Client: The target is an archaeal lipid A 3-O-deacylase: MRKGNIYGKIPKKLPKELFNTIISGNKIKIERIVSKKHKSPKGYWYDQNENEFVMILKGNAELTFIVNKKFKKLKMRKGNYVNIPSHLKHRVDKTSKETVWLAIFY

The starting nanobody, numbered sequentially along its chain, is: QVQLQESGGGLVQAGGSLRLSCAASEHTISVGALGWFRQAPGKEREFVAAINWSGGNTYYADSVKGRFTISRDNAKRTQYLQMSSLKPEDTAVYYCAAGKFSYRIFYENAYDYWGQGTQVTVSS

Computed backbone of the complex, before any changes:
Amino acid sequence: MRKGNIYGKIPKKLPKELFNTIISGNKIKIERIVSKKHKSPKGYWYDQNENEFVMILKGNAELTFIVNKKFKKLKMRKGNYVNIPSHLKHRVDKTSKETVWLAIFY
Amino acid sequence: QVQLQESGGGLVQAGGSLRLSCAASEHTISVGALGWFRQAPGKEREFVAAINWSGGNTYYADSVKGRFTISRDNAKRTQYLQMSSLKPEDTAVYYCAAGKFSYRIFYENAYDYWGQGTQVTVSS
Repeated sequence: MRKGNIYGKIPKKLPKELFNTIISGNKIKIERIVSKKHKSPKGYWYDQNENEFVMILKGNAELTFIVNKKFKKLKMRKGNYVNIPSHLKHRVDKTSKETVWLAIFY
Repeated sequence: QVQLQESGGGLVQAGGSLRLSCAASEHTISVGALGWFRQAPGKEREFVAAINWSGGNTYYADSVKGRFTISRDNAKRTQYLQMSSLKPEDTAVYYCAAGKFSYRIFYENAYDYWGQGTQVTVSS
């Protein structure tokens, strides 16, 4: 049995985003992500083989997607989630002082 | 389990070239991404280059764009990092890495298997 608290063990200072693996299987990966004002590097767009379900558990964020050659913004707050299909280009443009995410890659 | 072994490191003069190789063991898992990282003395390990296995998309750190090329040979289960126009600041231990998934390939935590590293020293 493996247990924990998604809000536990968050350092006060984070030079870079914190990525903690919760589950790593052959077909699924579950992570906690902690951002403290971090955002995607300039010019970087995520373009991954996996689908990604991501949910905000604390704080807020703003994502940008490329859909039909246009930028689409999505503001997310606590309780909001989005499922990002494989190869849908996206990036994180904003995070709050402490944003806690749950991400599932499948 | 996947075993990774780097080769091709060494001493080279500034402006020169080296090709690093990374071989994987016969029994391979499904690989989503291949990457190279480097660590200079006293510094954190940093991203250099990566390739998405299935799509073939390549990614480079700004500091090496236009000078380094990542490639792969699926039949030999080998990836390569061609380094050209080398500078003294490229001096580091270079590590190859392989990950089951292709998300966030700029970040170390995307990679499940790591080589032991090969030293590259660029003299002026």

Consultant: All structures and binding changes here are computed predictions, not laboratory measurements.

Client: The first mutant is F101L/R104K, in the binder's CDR3 loop. The starting design, our reference, has no reliable placement on the target, so the old residues' contacts are unknown. Is this worth pursuing?

Consultant: No, it's predicted to bind worse. It gives up an aromatic ring and trades arginine's broad charged tip for a compact amine, but with neither design placed reliably, contacts can't explain the loss.

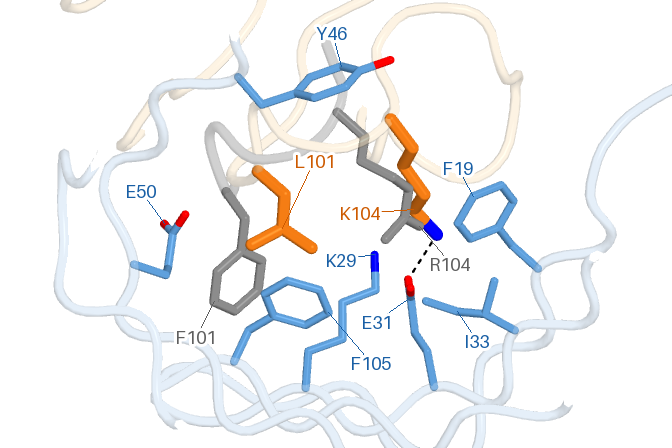
F101L/R104K near target Phe19, Lys29 and Glu31, with old side chains gray, new ones orange and target residues blue. Dashes in these pictures mark polar contacts in a single prediction; some don't hold up in repeat predictions, and the text doesn't count them.

Client: G32N/R104E adds a side chain in CDR1 and reverses a charge in CDR3. Would that be a step backward?

Consultant: Yes, modelled binding worsens, and the placement stays uncertain. Losing either glycine's flexibility or arginine's positive charge could matter.

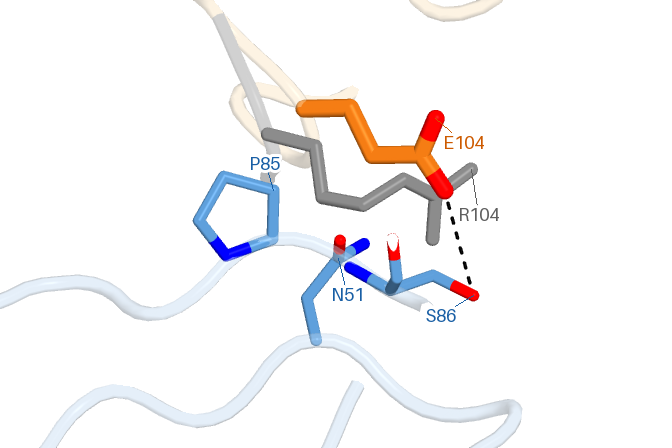
R104E near target Asn51, Pro85 and Ser86, with the old binder laid onto the new pose.

Client: F101Y/S102K adds a hydroxyl to a CDR3 ring and puts a long, positive lysine next door. Would you keep it or drop it?

Consultant: Drop it; predicted binding suffers. Both side chains grow, but there's no dependable pose to show whether they crowd anything.

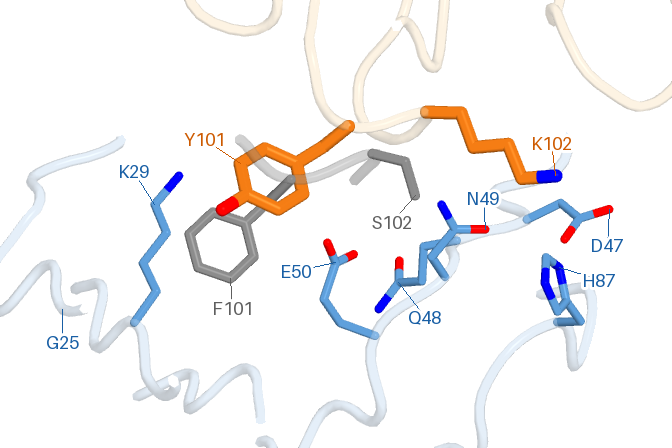
F101Y/S102K with target Lys29, Asn49 and Glu50.

Client: S54F/F101V/F106K/Y107V adds a ring to CDR2 and removes three from CDR3. Does it outperform the reference?

Consultant: No, it's expected to underperform. Stripping aromatics may cost useful packing surface, though that's a guess while the binder's position is unresolved.

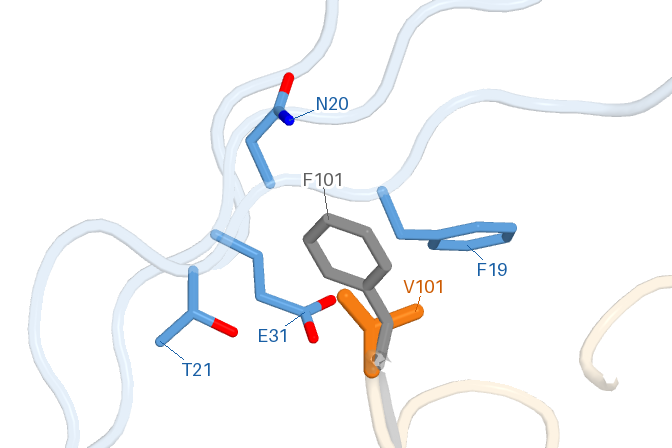
F101V near target Phe19, Thr21 and Glu31, with the old binder superimposed on the new pose.

Client: N109T/Y111I puts two beta-branched residues late in CDR3. Is that worth following up?

Consultant: No, computed binding is weaker. Branching close to the backbone can restrict a loop's shape, but no trustworthy interface emerges to support that explanation.

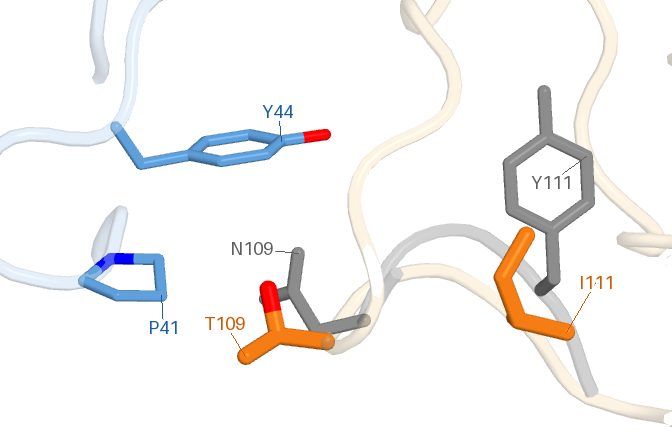
N109T/Y111I near target Pro41 and Tyr44, with the old binder laid onto the new pose.

Client: S102T/Y103H adds a methyl group at one CDR3 position and puts a smaller, more polar ring at the next. Would it set the binder back?

Consultant: No, it's a predicted step forward and becomes the reference. A credible pose now appears. Binder Thr102 rests against target Asn49 and hydrogen-bonds to its backbone, while bonding to target Glu50 through both side chain and backbone.

Binder His103 nestles among target Lys29, Glu31, Gln48 and Phe105, hydrogen-bonding to Glu31 and, through its own backbone, to Glu50. Compact hydrogen-bond donors seem to suit these acidic residues, although the swaps arrive together and neither can claim the gain alone.

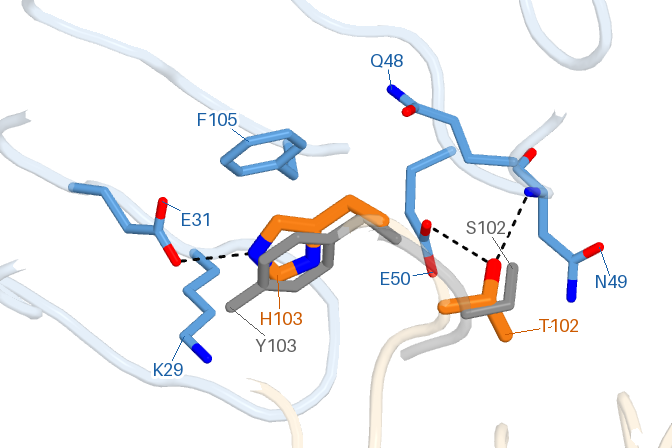
S102T/Y103H with target Lys29, Glu31, Gln48, Asn49, Glu50 and Phe105.

Client: In that pose, binder Phe101 lies against target Lys27, Ile28, Lys29 and Glu50. Binder Arg104 touches target Phe19 and forms a salt bridge with Glu31. Would you keep F101H/R104W?

Consultant: Drop it; predicted binding falls sharply, and the pose becomes uncertain. Tryptophan can't replace the salt bridge, and histidine probably covers the target's side-chain carbons less well than phenylalanine.

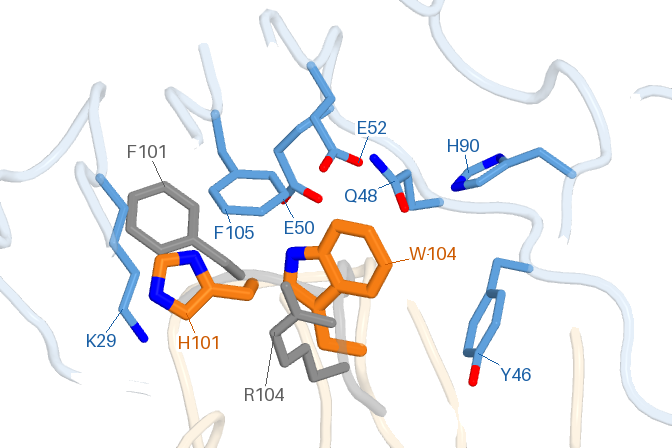
F101H/R104W laid onto the earlier pose, near target Lys29, Tyr46, Glu50 and Phe105.

Client: Next is Y59M/R104K/F106L/N109W. In CDR2, Tyr59 grazes target Asp47. In CDR3, Arg104 pairs with target Glu31, Phe106 meets target Tyr44, and both Arg104 and Asn109 touch target Phe19. Does it beat the reference?

Consultant: No, it underperforms in the prediction and has no clear placement. Lysine preserves the positive charge at 104, so that charge alone seems insufficient in this combination. Arginine's shape may matter, or the bulky tryptophan may fit poorly.

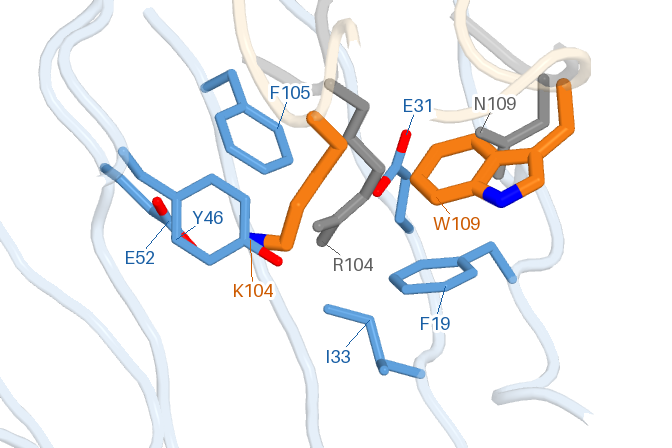
R104K and N109W with target Phe19, Glu31, Ile33 and Tyr46.

Client: S30R/Y59V/F101I/R104T changes Ser30 in CDR1, which has no steady partner, and the lightly engaged Tyr59. It also replaces the ring beside target Ile28 and the arginine paired with target Glu31. Is it worth pursuing?

Consultant: No, it's predicted to bind far worse, with no reliable pose. Threonine is short and neutral, and isoleucine lacks a flat face, so lost charge pairing and packing are plausible causes.

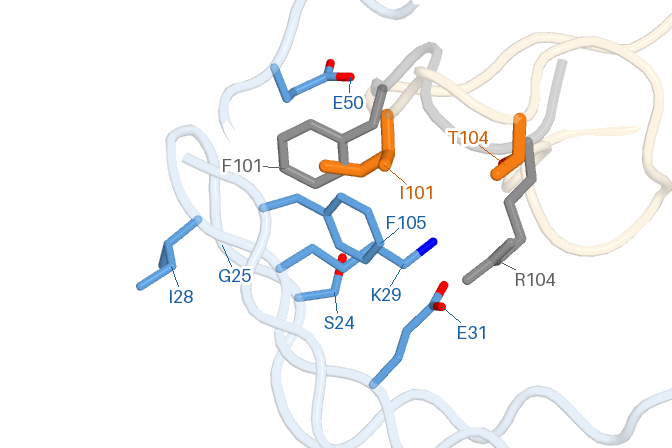
F101I and R104T laid onto the earlier pose, near target Ile28, Lys29 and Glu31.

Client: S54K/F101D/R104Y/F106Y replaces the same ring and arginine, plus CDR2's Ser54, which brushes target Asn49, and Phe106, which leans on target Tyr44. Is that a step backward?

Consultant: Yes, a large one in modelled binding, and the new contacts can't be assigned. Aspartate at 101 would put a negative charge near target Glu50, while tyrosine at 104 offers target Glu31 no countercharge. Either could contribute.

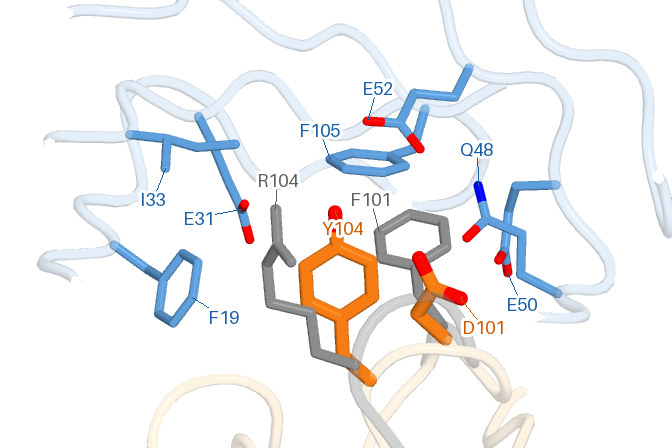
F101D and R104Y laid onto the earlier pose, near target Phe19, Glu31 and Glu50.

Client: S30T/T102V alters the unengaged Ser30 and the threonine that hydrogen-bonds to target Asn49 and Glu50. Keep or drop?

Consultant: Drop it; computed binding suffers badly, and the pose is no longer dependable. Valine has nearly threonine's shape, with a methyl in place of the hydroxyl. That points toward the hydroxyl's hydrogen bonds being important, though S30T prevents a clean test.

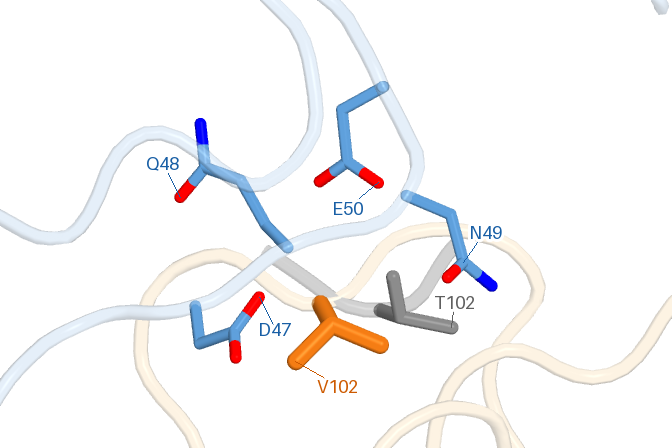
T102V with target Asp47, Gln48, Asn49 and Glu50.

Client: F101Y/T102K changes the ring lying along target Lys27 to Lys29, and that same threonine. Does it outperform the reference?

Consultant: No, predicted binding is far poorer, without a settled placement. Lysine might look attractive beside target Glu50, but its amine probably sits too far out to reproduce threonine's close hydrogen bonds. The added hydroxyl at 101 may also cost something.

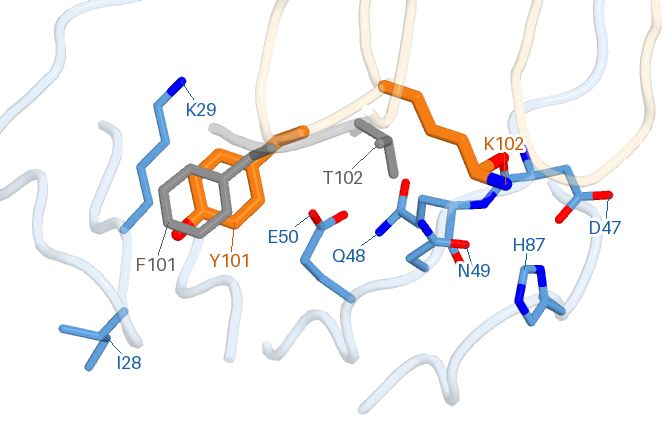
F101Y/T102K with target Ile28, Lys29, Asn49 and Glu50.

Client: Y59R/F106I replaces the tyrosine grazing target Asp47 and the phenylalanine against target Tyr44. Is this one worth pursuing?

Consultant: Yes, it's predicted to bind better, and both swaps join the reference. Binder Arg59 lies against target Tyr44 and hydrogen-bonds to the backbone of Trp45, while binder Ile106 maintains the Tyr44 contact. Arginine's reach may turn a marginal position into a useful one, though its effect isn't isolated.

Elsewhere, binder Ser54 and Asn109 gain hydrogen bonds to target Asn49 and Glu31, respectively. Binder His103 loses its packing against Glu31 but keeps the hydrogen bond.

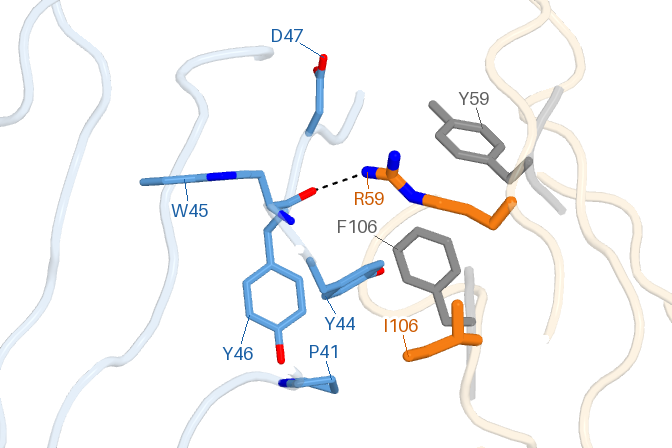
Y59R/F106I with target Tyr44, Trp45 and Asp47.

Client: Consider F101Y/R104L/N109S/A110P. Binder Phe101 still lies along target Lys27 to Lys29, and Arg104 meets target Phe19, Tyr46 and Glu31. Binder Asn109 touches target Phe19 and bonds to Lys29 and Glu31, while Ala110 skims that lysine. Would this be a setback?

Consultant: Yes, modelled binding worsens greatly, leaving no credible pose. Leucine removes the salt bridge, serine shortens a polar contact, and proline may distort the loop's backbone. Their separate costs are unknown.

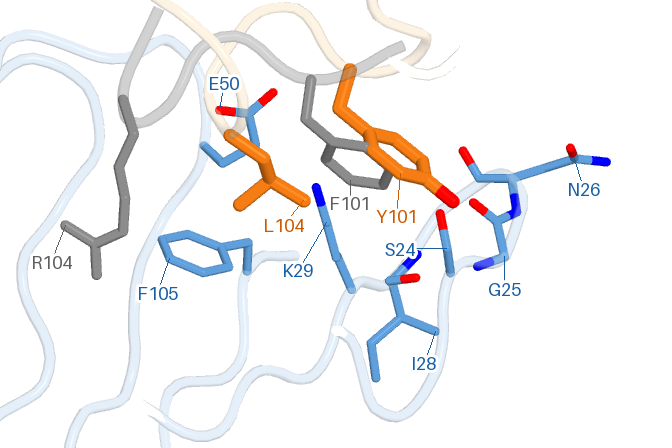
F101Y and R104L laid onto the earlier pose, near target Ile28, Lys29 and Phe105.

Client: Binder Ser54 bonds to target Asn49, and CDR3's Lys100 to the backbone of target Gly25. Thr102 and His103 hold target Asn49, Glu50 and Glu31 between them. Would you keep S54N/K100R/T102I/H103F?

Consultant: Drop it; expected binding is much weaker, and the placement is unclear. Isoleucine and phenylalanine can't make side-chain hydrogen bonds, so they may leave the target's carboxylates covered but without partners.

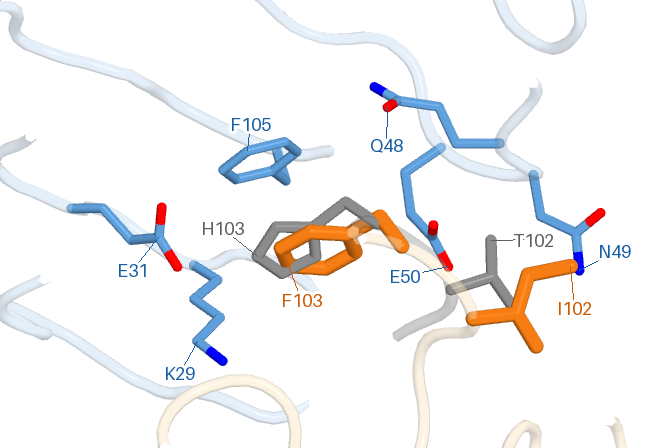
T102I and H103F with target Glu31, Asn49, Glu50 and Phe105.

Client: T102K/D112Y replaces the threonine at target Asn49 and Glu50, plus a CDR3 aspartate that only just reaches target Ser24. Does it do better than the reference?

Consultant: No, it does far worse in the prediction, with no dependable contacts. Every mutant with lysine at 102 has lost ground, which suggests a need for a small polar residue, although each carries another swap.

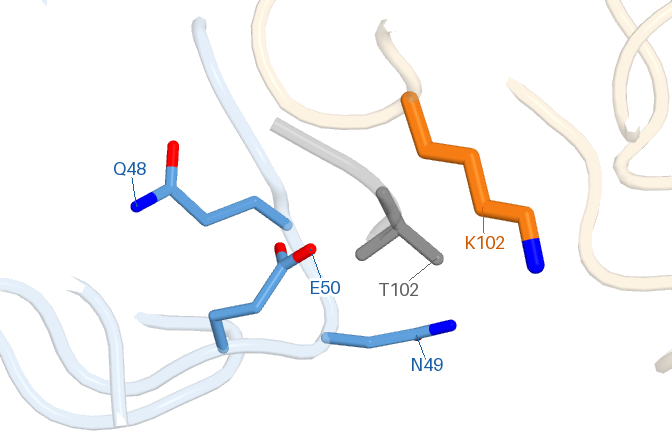
T102K with target Gln48, Asn49 and Glu50.

Client: N52Y/R104F changes CDR2's Asn52, which hydrogen-bonds to target Asn49, and Arg104, which pairs with target Glu31 beside Phe19 and Tyr46. Is it worth taking further?

Consultant: No, it's predicted to bind far worse, although it keeps an interpretable pose. Binder Tyr52 rests on target Asp47 and bonds to its backbone. Binder Phe104 sits among target Phe19, Ile33, Tyr46 and Phe105, and His103 regains its packing against target Glu31.

However, the salt bridge disappears, as do the hydrogen bonds from binder positions 52 and 54 to target Asn49. The extra hydrophobic contact apparently can't repay those polar losses.

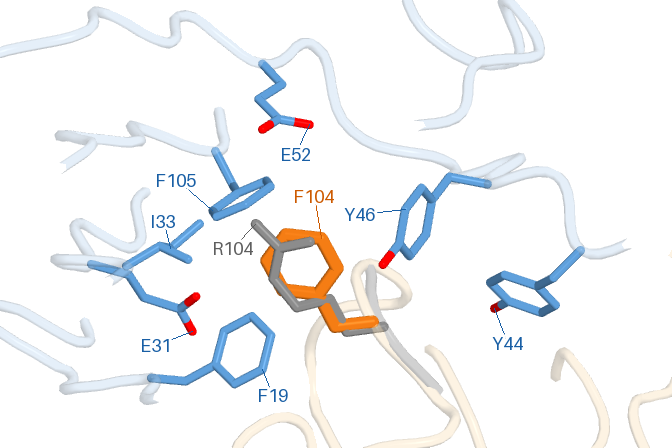
R104F with target Phe19, Glu31, Ile33, Tyr46 and Phe105.

Client: F101K/Y107I removes two CDR3 rings, one along target Lys27 to Lys29 and the other against target Phe19. Would that be a step backward?

Consultant: Yes, computed binding drops steeply, and the pose becomes unreliable. Lysine at 101 would bring positive charge near two target lysines, and isoleucine at 107 may cover Phe19 less well than a ring does.

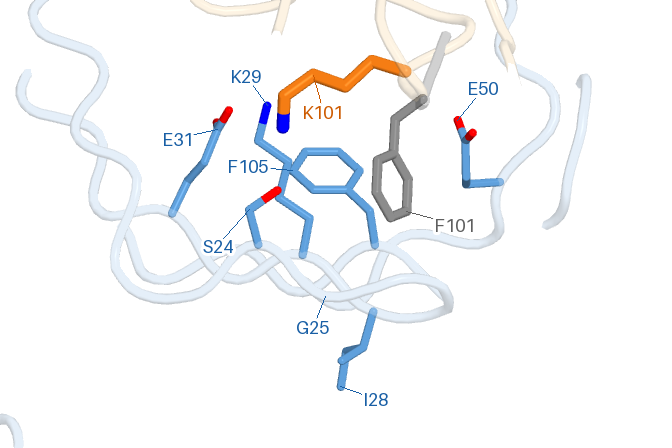
F101K laid onto the earlier pose, near target Ile28, Lys29 and Glu50.

Client: Binder Ser54 bonds to target Asn49, Lys100 bonds to target Gly25, Tyr107 touches target Phe19, and Ala110 skims target Lys29. Would you keep or drop S54K/K100R/Y107W/A110G?

Consultant: Keep it; predicted binding improves, making this the reference. Binder Trp107 spreads across target Phe19, Pro41, Tyr44 and Tyr46. Binder Arg100 retains the bond to Gly25's backbone and adds one to target Ser24. Meanwhile, binder Lys54 has no steady partner, and Gly110 only brushes target Lys29.

The broader ring and added hydrogen bond plausibly outweigh the lost bond at 54, but no swap is tested alone. S54K and K100R also appear in earlier losing mutants, so a poor combination needn't condemn every member.

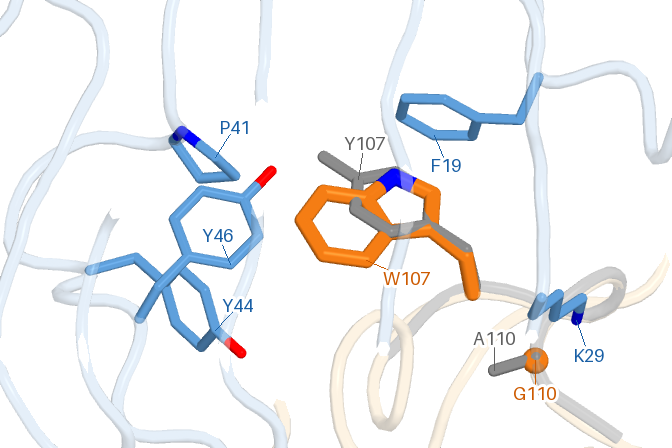
Y107W and A110G with target Phe19, Lys29, Pro41, Tyr44 and Tyr46.

Client: Which design comes out best overall?

Consultant: The one carrying S54K/Y59R/K100R/S102T/Y103H/F106I/Y107W/A110G. It's predicted to bind far better than the start, with moderate confidence in its interface.

Its sequence is: QVQLQESGGGLVQAGGSLRLSCAASEHTISVGALGWFRQAPGKEREFVAAINWKGGNTRYADSVKGRFTISRDNAKRTQYLQMSSLKPEDTAVYYCAAGRFTHRIIWENGYDYWGQGTQVTVSS

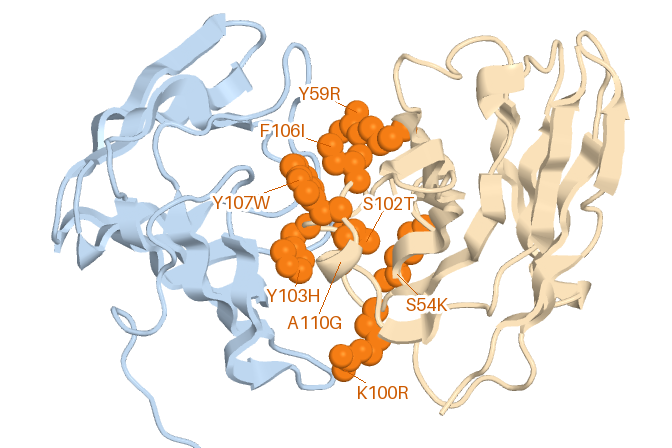
The whole final complex, with the target pale blue, the binder pale orange and side chains that differ from the start as orange spheres.

Client: So what does this target want from a binder?

Consultant: The predictions favor a CDR3 with a polar center flanked by aromatic rings. At the center, they favor threonine's small hydroxyl-bearing side chain at 102 for target Asn49 and Glu50, a hydrogen-bonding histidine at 103, and arginine at 104 to pair with target Glu31. On one side, binder Phe101 lies along target Lys27 to Lys29. On the other, binder Trp107 covers the target patch of Phe19, Pro41, Tyr44 and Tyr46, joined by binder Ile106 and Asn109.

Around that core, they favor long hydrogen-bond donors at 59 and 100 that reach the target's backbone. Binder Asn52 bonds to target Asn49, and framework Glu44 forms a salt bridge with target Lys16, though no mutant probes that pair.

The predictions disfavor hydrophobic residues or lysine at 102, and every mutant replacing Phe101 or Arg104 fares worse, even with similar side chains. Those warnings all come from combined swaps, but together they favor adding packing around the polar center while preserving its hydrogen bonds and salt bridge.